# Mutational analysis of a minibinder interface with protein p60

The target was protein p60 from Lactobacillaceae, possibly a single domain of it: MYGATGPYAFDCSGFTGYIYKKGASVSLPRTAQAQYNALDHVSYKNIKKGDLVFFGGSKASISHVGMYIGNGKMIDAQNRGVVREAVHAPWWHAVGYARVADAD

The starting design was a helical minibinder of 79 residues: QKKKKKKKKKKEEKLFYKILEFLAKLVQSPDPEQRNLGKVTLTAIVVNMSDEEFEEVKDYLKPYYDELKKARRKEKEKQ

The predicted pose of the binder on its target:
Amino acid sequence: MYGATGPYAFDCSGFTGYIYKKGASVSLPRTAQAQYNALDHVSYKNIKKGDLVFFGGSKASISHVGMYIGNGKMIDAQNRGVVREAVHAPWWHAVGYARVADAD
Amino acid sequence: QKKKKKKKKKKEEKLFYKILEFLAKLVQSPDPEQRNLGKVTLTAIVVNMSDEEFEEVKDYLKPYYDELKKARRKEKEKQ
Repeated sequence: MYGATGPYAFDCSGFTGYIYKKGASVSLPRTAQAQYNALDHVSYKNIKKGDLVFFGGSKASISHVGMYIGNGKMIDAQNRGVVREAVHAPWWHAVGYARVADAD
Repeated sequence: QKKKKKKKKKKEEKLFYKILEFLAKLVQSPDPEQRNLGKVTLTAIVVNMSDEEFEEVKDYLKPYYDELKKARRKEKEKQ
């Protein structure tokens, strides 16, 4: 399904890019690492719905991204589709957070 | 104070609510894959909302609100 008119087999950063481009008219970089690098960083203490949550070995080796939806949860694209996951779990720790700015 | 805080919260999360509105429009798409994406994603989001939050976004969800309400209730009953 990759590259078809139905972009419904997303990788993680393809999903965040799609919903922000189509839903909010904001273009994000293609990869999770580039999204983290390009956006203003926020702390989890100040996180808001719509902020992006990043995972990986470090801030320099990001491999996954999702969108925060409140109450300690995010949505992200996995192999089986879009799912809701806890931001913090015993097997998985976010390494950073970023906020998408409304373009002036 | 509570009303003022809710208004500030919505302003600070403007893009999130724009995305919700987009997902609700996807539910009406002629493309069944787009409809499924909208339904799955919106359901995941609204199940996570409090009852108050869900009522506050009703206008963004309007064409699909009743179906989302049923789906949300079913997911909350899973323990």

Binder helix 1 lay across a largely nonpolar patch formed by target I19, Y20, G23, A24 and M67, bordered by target K48, K49 and D102. Helix 2 and the following loop met the target strands carrying I69, I75, V82 and R84. All structures and outcomes were computed, with a predicted interface rather than an experiment deciding each comparison. Each mutant was built on and compared with the template, the best design up to that point.

## Helix 1 and the nonpolar patch

The first mutant combined F16Y, I19V and I45S. Binder F16 had contacted target K49, G50, M67 and I69; binder I19 had met target I19, Y20, G23 and M67; and binder I45 had rested against target I69 and I75. The modeled complex suggested looser binding than in the template. The tyrosine lost target I69, the valine lost target G23 and M67, and the serine only grazed target I69. Reduced hydrophobic burial was the likely shared cause.

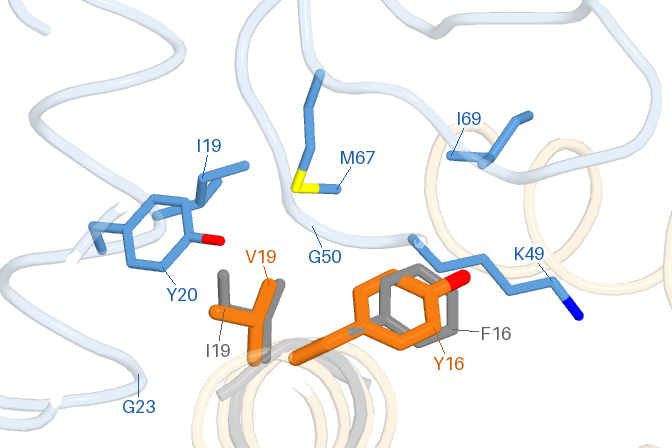
F16Y and I19V near target Y20, K49 and M67, with old side chains gray, new ones orange and target residues blue. Dashes in these pictures mark polar contacts in a single prediction; the discussion ignores those that don't recur across predictions.

L15I, F16Q, I19F and E33V altered two of the same positions, along with binder L15, which lay against target Y20, A24, V100 and D102, and binder E33, which skimmed target G6 and Y8. These changes were predicted to hurt binding severely. The binder could not be placed reliably, leaving no new contacts to interpret. Changing shape or polarity at three neighboring hydrophobic positions may have spoiled the fit.

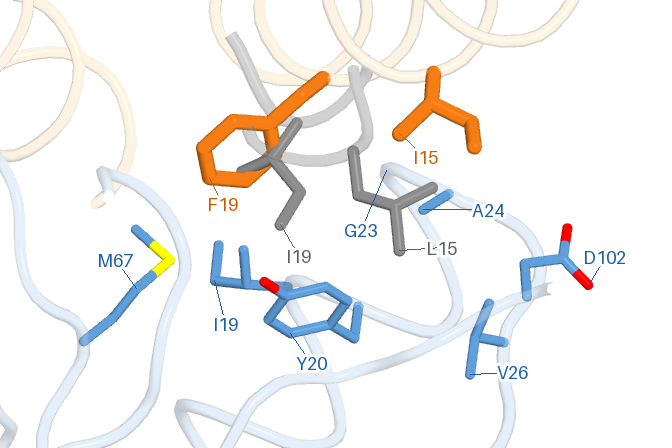
I19F and L15I with target I19, Y20, A24 and M67.

E13Y and K18R flanked these positions. Binder E13 had leaned on target K49 and hydrogen bonded to its backbone, while binder K18 touched target A24. When the pair was modeled, the complex was stabilized, and this mutant became the template. Both residues kept their partners, although the hydrogen bond disappeared and binder F16 lost target I69. The contacts did not readily explain the gain, though an aromatic ring may suit the aliphatic stem of a lysine.

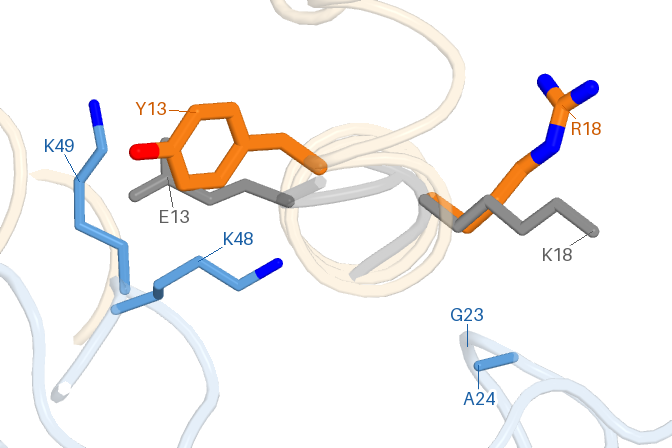
E13Y and K18R with target G23, A24, K48 and K49.

## The charged rim and the target helix

Y13R, K14R, V47N and E53Q were introduced together. Binder Y13 had contacted target K49, binder K14 and E53 had formed salt bridges with target D102 and K49 respectively, and binder V47 had brushed target R84. The model suggested that this set loosened binding. Both salt bridges vanished, binder R13 found no stable partner, and binder N47 remained marginal. Adding positive charge and removing negative charge near target K49 was probably unfavorable.

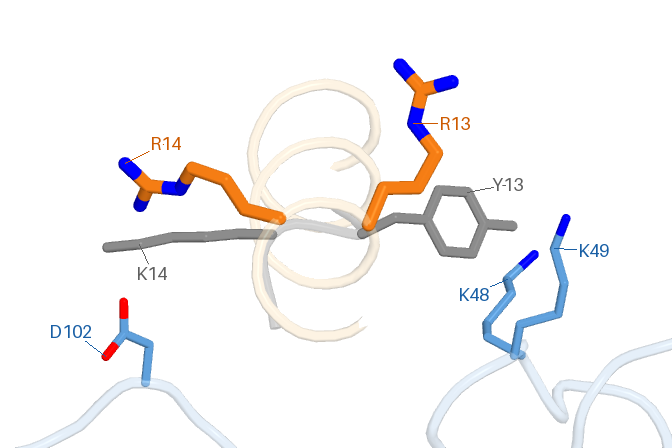
K14R and Y13R with target K48, K49 and D102.

R18L and F22Q faced the target helix, where the arginine had met target A24 and the phenylalanine had covered target Y18, K22 and G23. The change hurt predicted binding. The leucine made only glancing contact with target G23, the glutamine lost target Y18, and binder I19 withdrew from target M67. A polar amide may be a poor cover for the flat surface at a helical glycine, although neither mutation was tested alone.

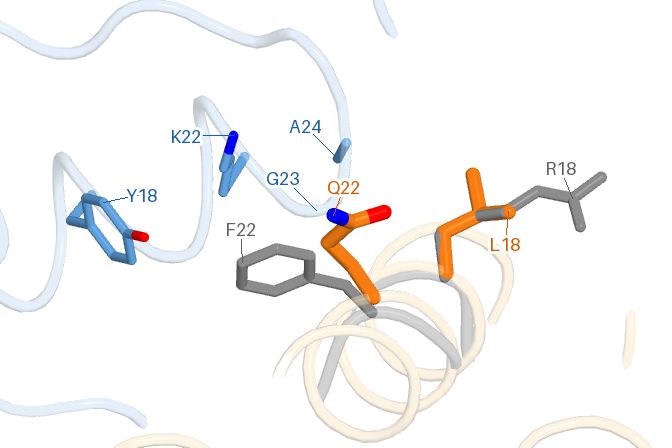
F22Q and R18L with target Y18, K22, G23 and A24.

F22W enlarged the same ring, while E53Y replaced the binder's salt-bridge partner for target K49. When these were modeled, the complex was destabilized. The tryptophan added target I19, the tyrosine lay against target K49, and binder E75 paired with target R84. However, binder I19 lost target I19 and M67, and binder A44 lost its backbone hydrogen bond to target R84. Crowding by the indole or the missing charge at position 53 could have outweighed the new contacts.

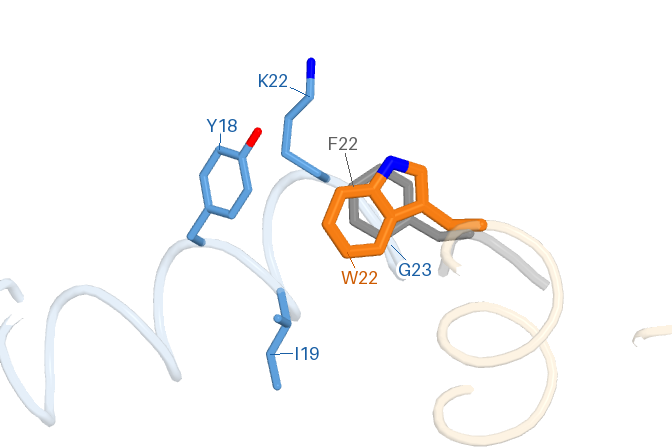
F22W with target Y18, I19, K22 and G23.

The next mutant carried E12K, R18K, Q28D and K58L. Binder E12 had formed a salt bridge with target K48 and binder R18 had touched target A24, whereas the other two had no persistent partners. The modeled complex indicated weaker binding. Binder K18 still reached target A24, but binder K12 scarcely met target K48, and the backbone bond from binder A44 was again lost. Turning an attractive charge pair into a repulsive one was a plausible cause.

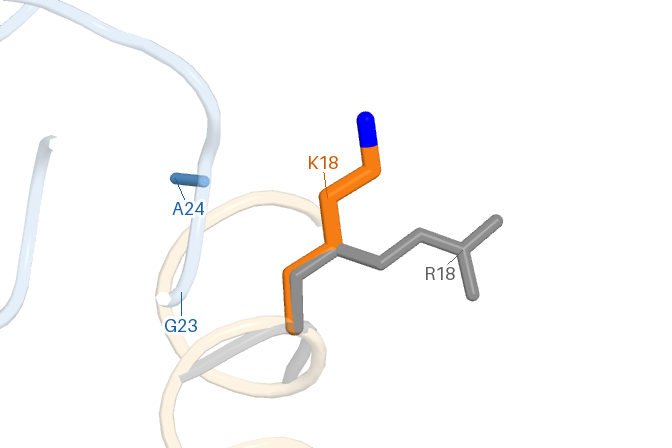
R18K beside target G23 and A24.

## Helix 2 and the target strands

F16M, L26M, L37E and N48V spanned the site. Binder F16 had contacted target K49, G50 and M67, and both leucines had adjoined target Y18, binder L26 only lightly. Binder N48 had hydrogen bonded to the backbone of target I69 and G70 and, through its own backbone, to target N71. These mutations were predicted to hurt binding. The binder shifted, with its V48 now against target I75, V83 and R84, its M16 exchanging target G50 for I69, and its E37 hydrogen bonded to target Y18. Valine cannot form side-chain hydrogen bonds, which may have released the loop.

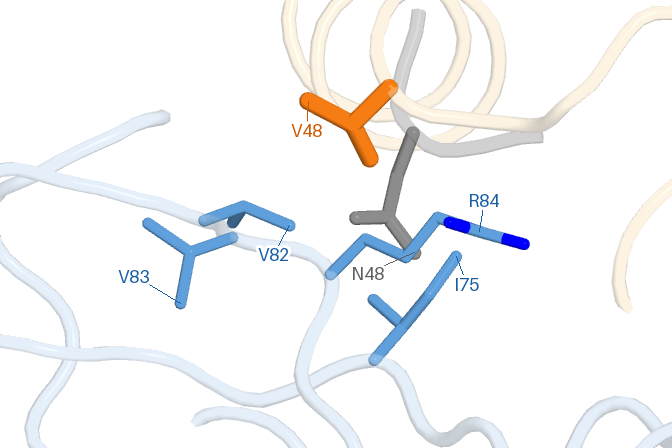
N48V with target I75, V82, V83 and R84, the old binder superimposed on the new pose.

In the mutant carrying Q34E, T41S, V47S and A71E, the main contact concerned was between binder T41 and target V82. Binder Q34 and V47 had only brushed target Y18 and R84 respectively, and binder A71 had no steady partner. On modeling, the complex was essentially unaffected, and the template was retained. The serines made only faint contacts, while binder E34 reached target P7 and binder V40 reached target V82. Small gains and losses may have canceled.

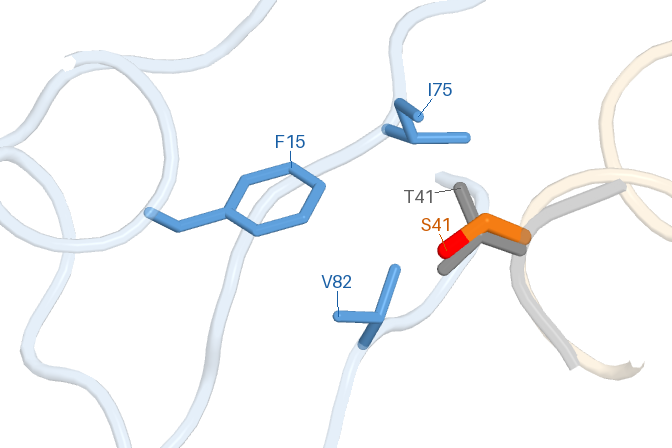
T41S with target F15, I75 and V82.

Q34E then recurred with A44L and E75F. Binder A44 had offered just a backbone hydrogen bond to target R84, and binder E75, in helix 4, had no lasting contact. The combination helped predicted binding and became the template. The leucine preserved the hydrogen bond and spread over target V82, V83 and R84, while binder E34 met target P7 and binder F75 grazed target R84. Because Q34E had also appeared in a neutral mutant, burial of the strand surface by leucine seemed the likeliest contributor, though it was not isolated.

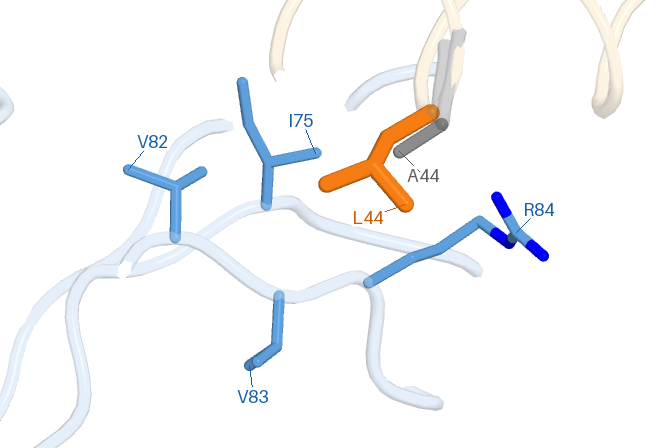
A44L with target I75, V82, V83 and R84.

## Helix 1 and the flanking target loops

Q1N, K14R, V27T and T41S followed. Binder K14 had been paired with target D102, binder T41 now only skimmed target F15, I75 and V82, and the other two lacked stable contacts. The modeled complex suggested tighter binding, and all four mutations were carried forward. The arginine kept the salt bridge and also reached target D104, binder S41 remained peripheral, and binder E12 gained a backbone hydrogen bond to target K48. A longer cationic side chain may suit this acidic tail, but apparently depends on context, since it had scarcely engaged the tail in the mutant containing Y13R.

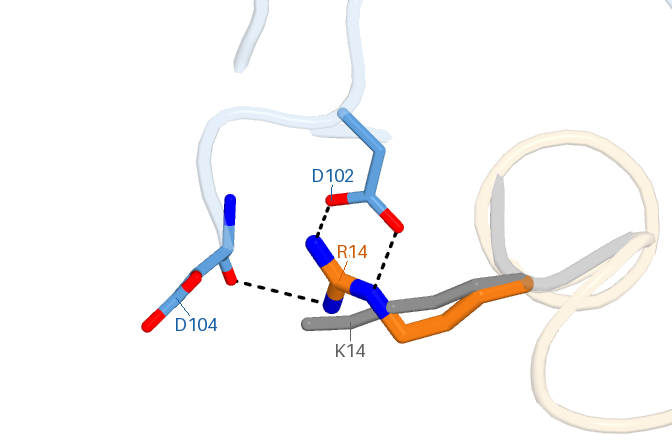
K14R with target D102 and D104.

E12W, F22Q and N48L affected separate regions: the glutamate had held target K48, the phenylalanine target Y18, K22 and G23, and the asparagine target N71 and R84. The change was predicted to hurt binding greatly. The tryptophan found no consistent partner and the glutamine again lost target Y18, although the leucine kept the backbone bond to target N71 and touched target K73 and R84. Binder Y13 and I19 also lost target K48 and G23 respectively. Disturbing the rim and the nonpolar patch together may explain the size of the effect.

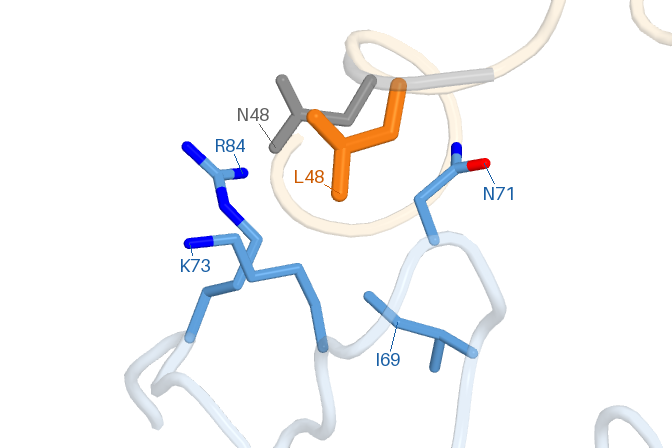
N48L with target I69, N71, K73 and R84.

L15A and F22L shortened two hydrophobic side chains, the first seated among target Y20, A24, V100 and D102, the second on the target helix. When they were modeled, the complex was destabilized. The alanine hardly reached target Y20 and A24, whereas the new leucine contacted target I19, K22 and G23. Binder E12 and Y13 lost target K48 and K49 respectively. A cavity at position 15 may have unsettled the adjoining helical turn.

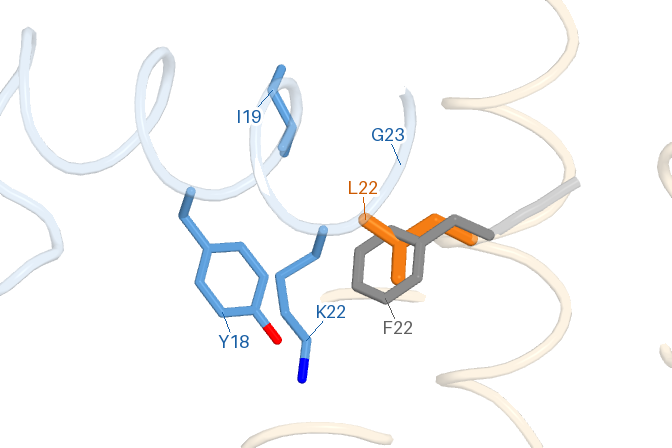
F22L with target Y18, I19, K22 and G23.

Another mutant combined Y13M, F16M, I19L and F75N. Binder Y13 had lain against target K48 and K49, binder F16 and I19 had both reached target M67, and binder F75 had grazed target R84. The model suggested much looser binding. Binder M13 and N75 made no steady contacts, binder M16 retained only target K49, and binder L19 only target Y20 and G23. Binder R14 also lost the acidic tail. Since the helix 1 replacements were all nonpolar, shape probably mattered as well as hydrophobicity.

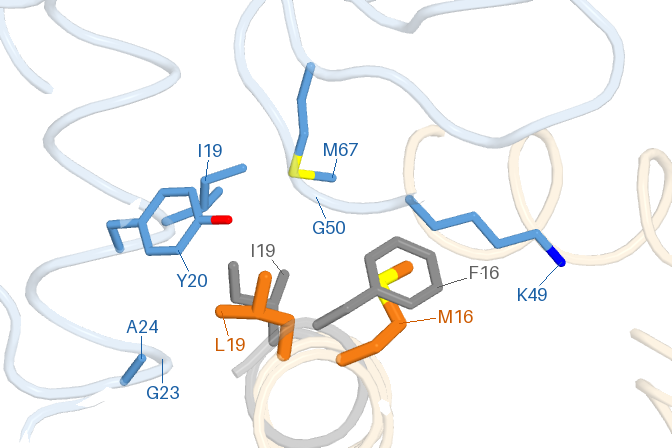
I19L and F16M with target I19, Y20, G23, K49 and M67.

Y13E, R14K and R18K restored three starting residues. The tyrosine had contacted target K48 and K49, binder R14 target D102 and D104, and binder R18, lightly, target G23 and A24. The reversion hurt predicted binding. Binder E13 regained its hydrogen bond to the backbone of target K49 and binder K18 met target A24, but binder K14 held only target D102. Binder E12 lost target K48, and binder K9 approached the like charge of target K49. Poorer coverage of both flanking loops was a reasonable explanation.

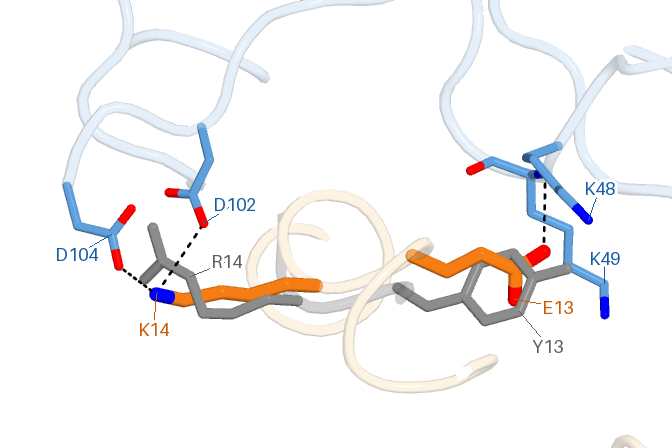
R14K and Y13E with target K48, K49, D102 and D104.

F22L was also paired with V40T. Binder F22 had covered target Y18, K22 and G23, and binder V40 had lightly touched target V82. The modeled complex was essentially unaffected, so the template stood. The leucine kept target K22 and G23 and the threonine stayed marginal, while a few contacts elsewhere lapsed, including that with target D104. This suggested that position 22 needed neither a ring nor contact with target Y18, and that L15A had been the more damaging part of the earlier pair.

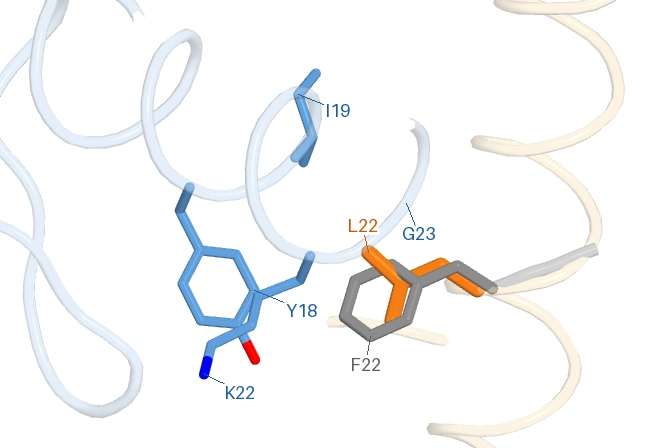
F22L beside target Y18, I19, K22 and G23.

## The interface as a whole

The best design carried Q1N, E13Y, K14R, K18R, V27T, Q34E, T41S, A44L and E75F. Its interface was modeled with confidence, and it was predicted to bind far better than the starting design.

Its sequence was: NKKKKKKKKKKEYRLFYRILEFLAKLTQSPDPEERNLGKVSLTLIVVNMSDEEFEEVKDYLKPYYDELKKARRKFKEKQ

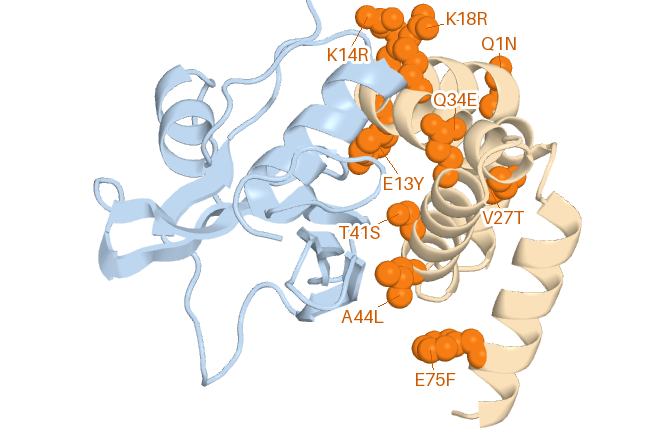
The final complex, with the target pale blue, the binder pale orange and side chains differing from the start as orange spheres.

The predictions favored a closely fitted hydrophobic face on binder helix 1, with L15, F16 and I19 covering the patch around target Y20 and M67, and phenylalanine or leucine at position 22. On the target strands they favored binder L44 and I45, followed by a hydrogen-bonding N48. Around this core, the preferred designs placed acidic binder E12 and E53 and aromatic Y13 beside target K48 and K49, and binder R14 beside target D102 and D104.

Because mutations were always made in groups, these individual preferences remained inferences. With that limit, the predictions argued against shrinking or reshaping binder positions 15, 16 and 19, introducing polar residues into the core, enlarging position 22 to tryptophan, making position 48 aliphatic, or bringing positive charge toward target K48 and K49.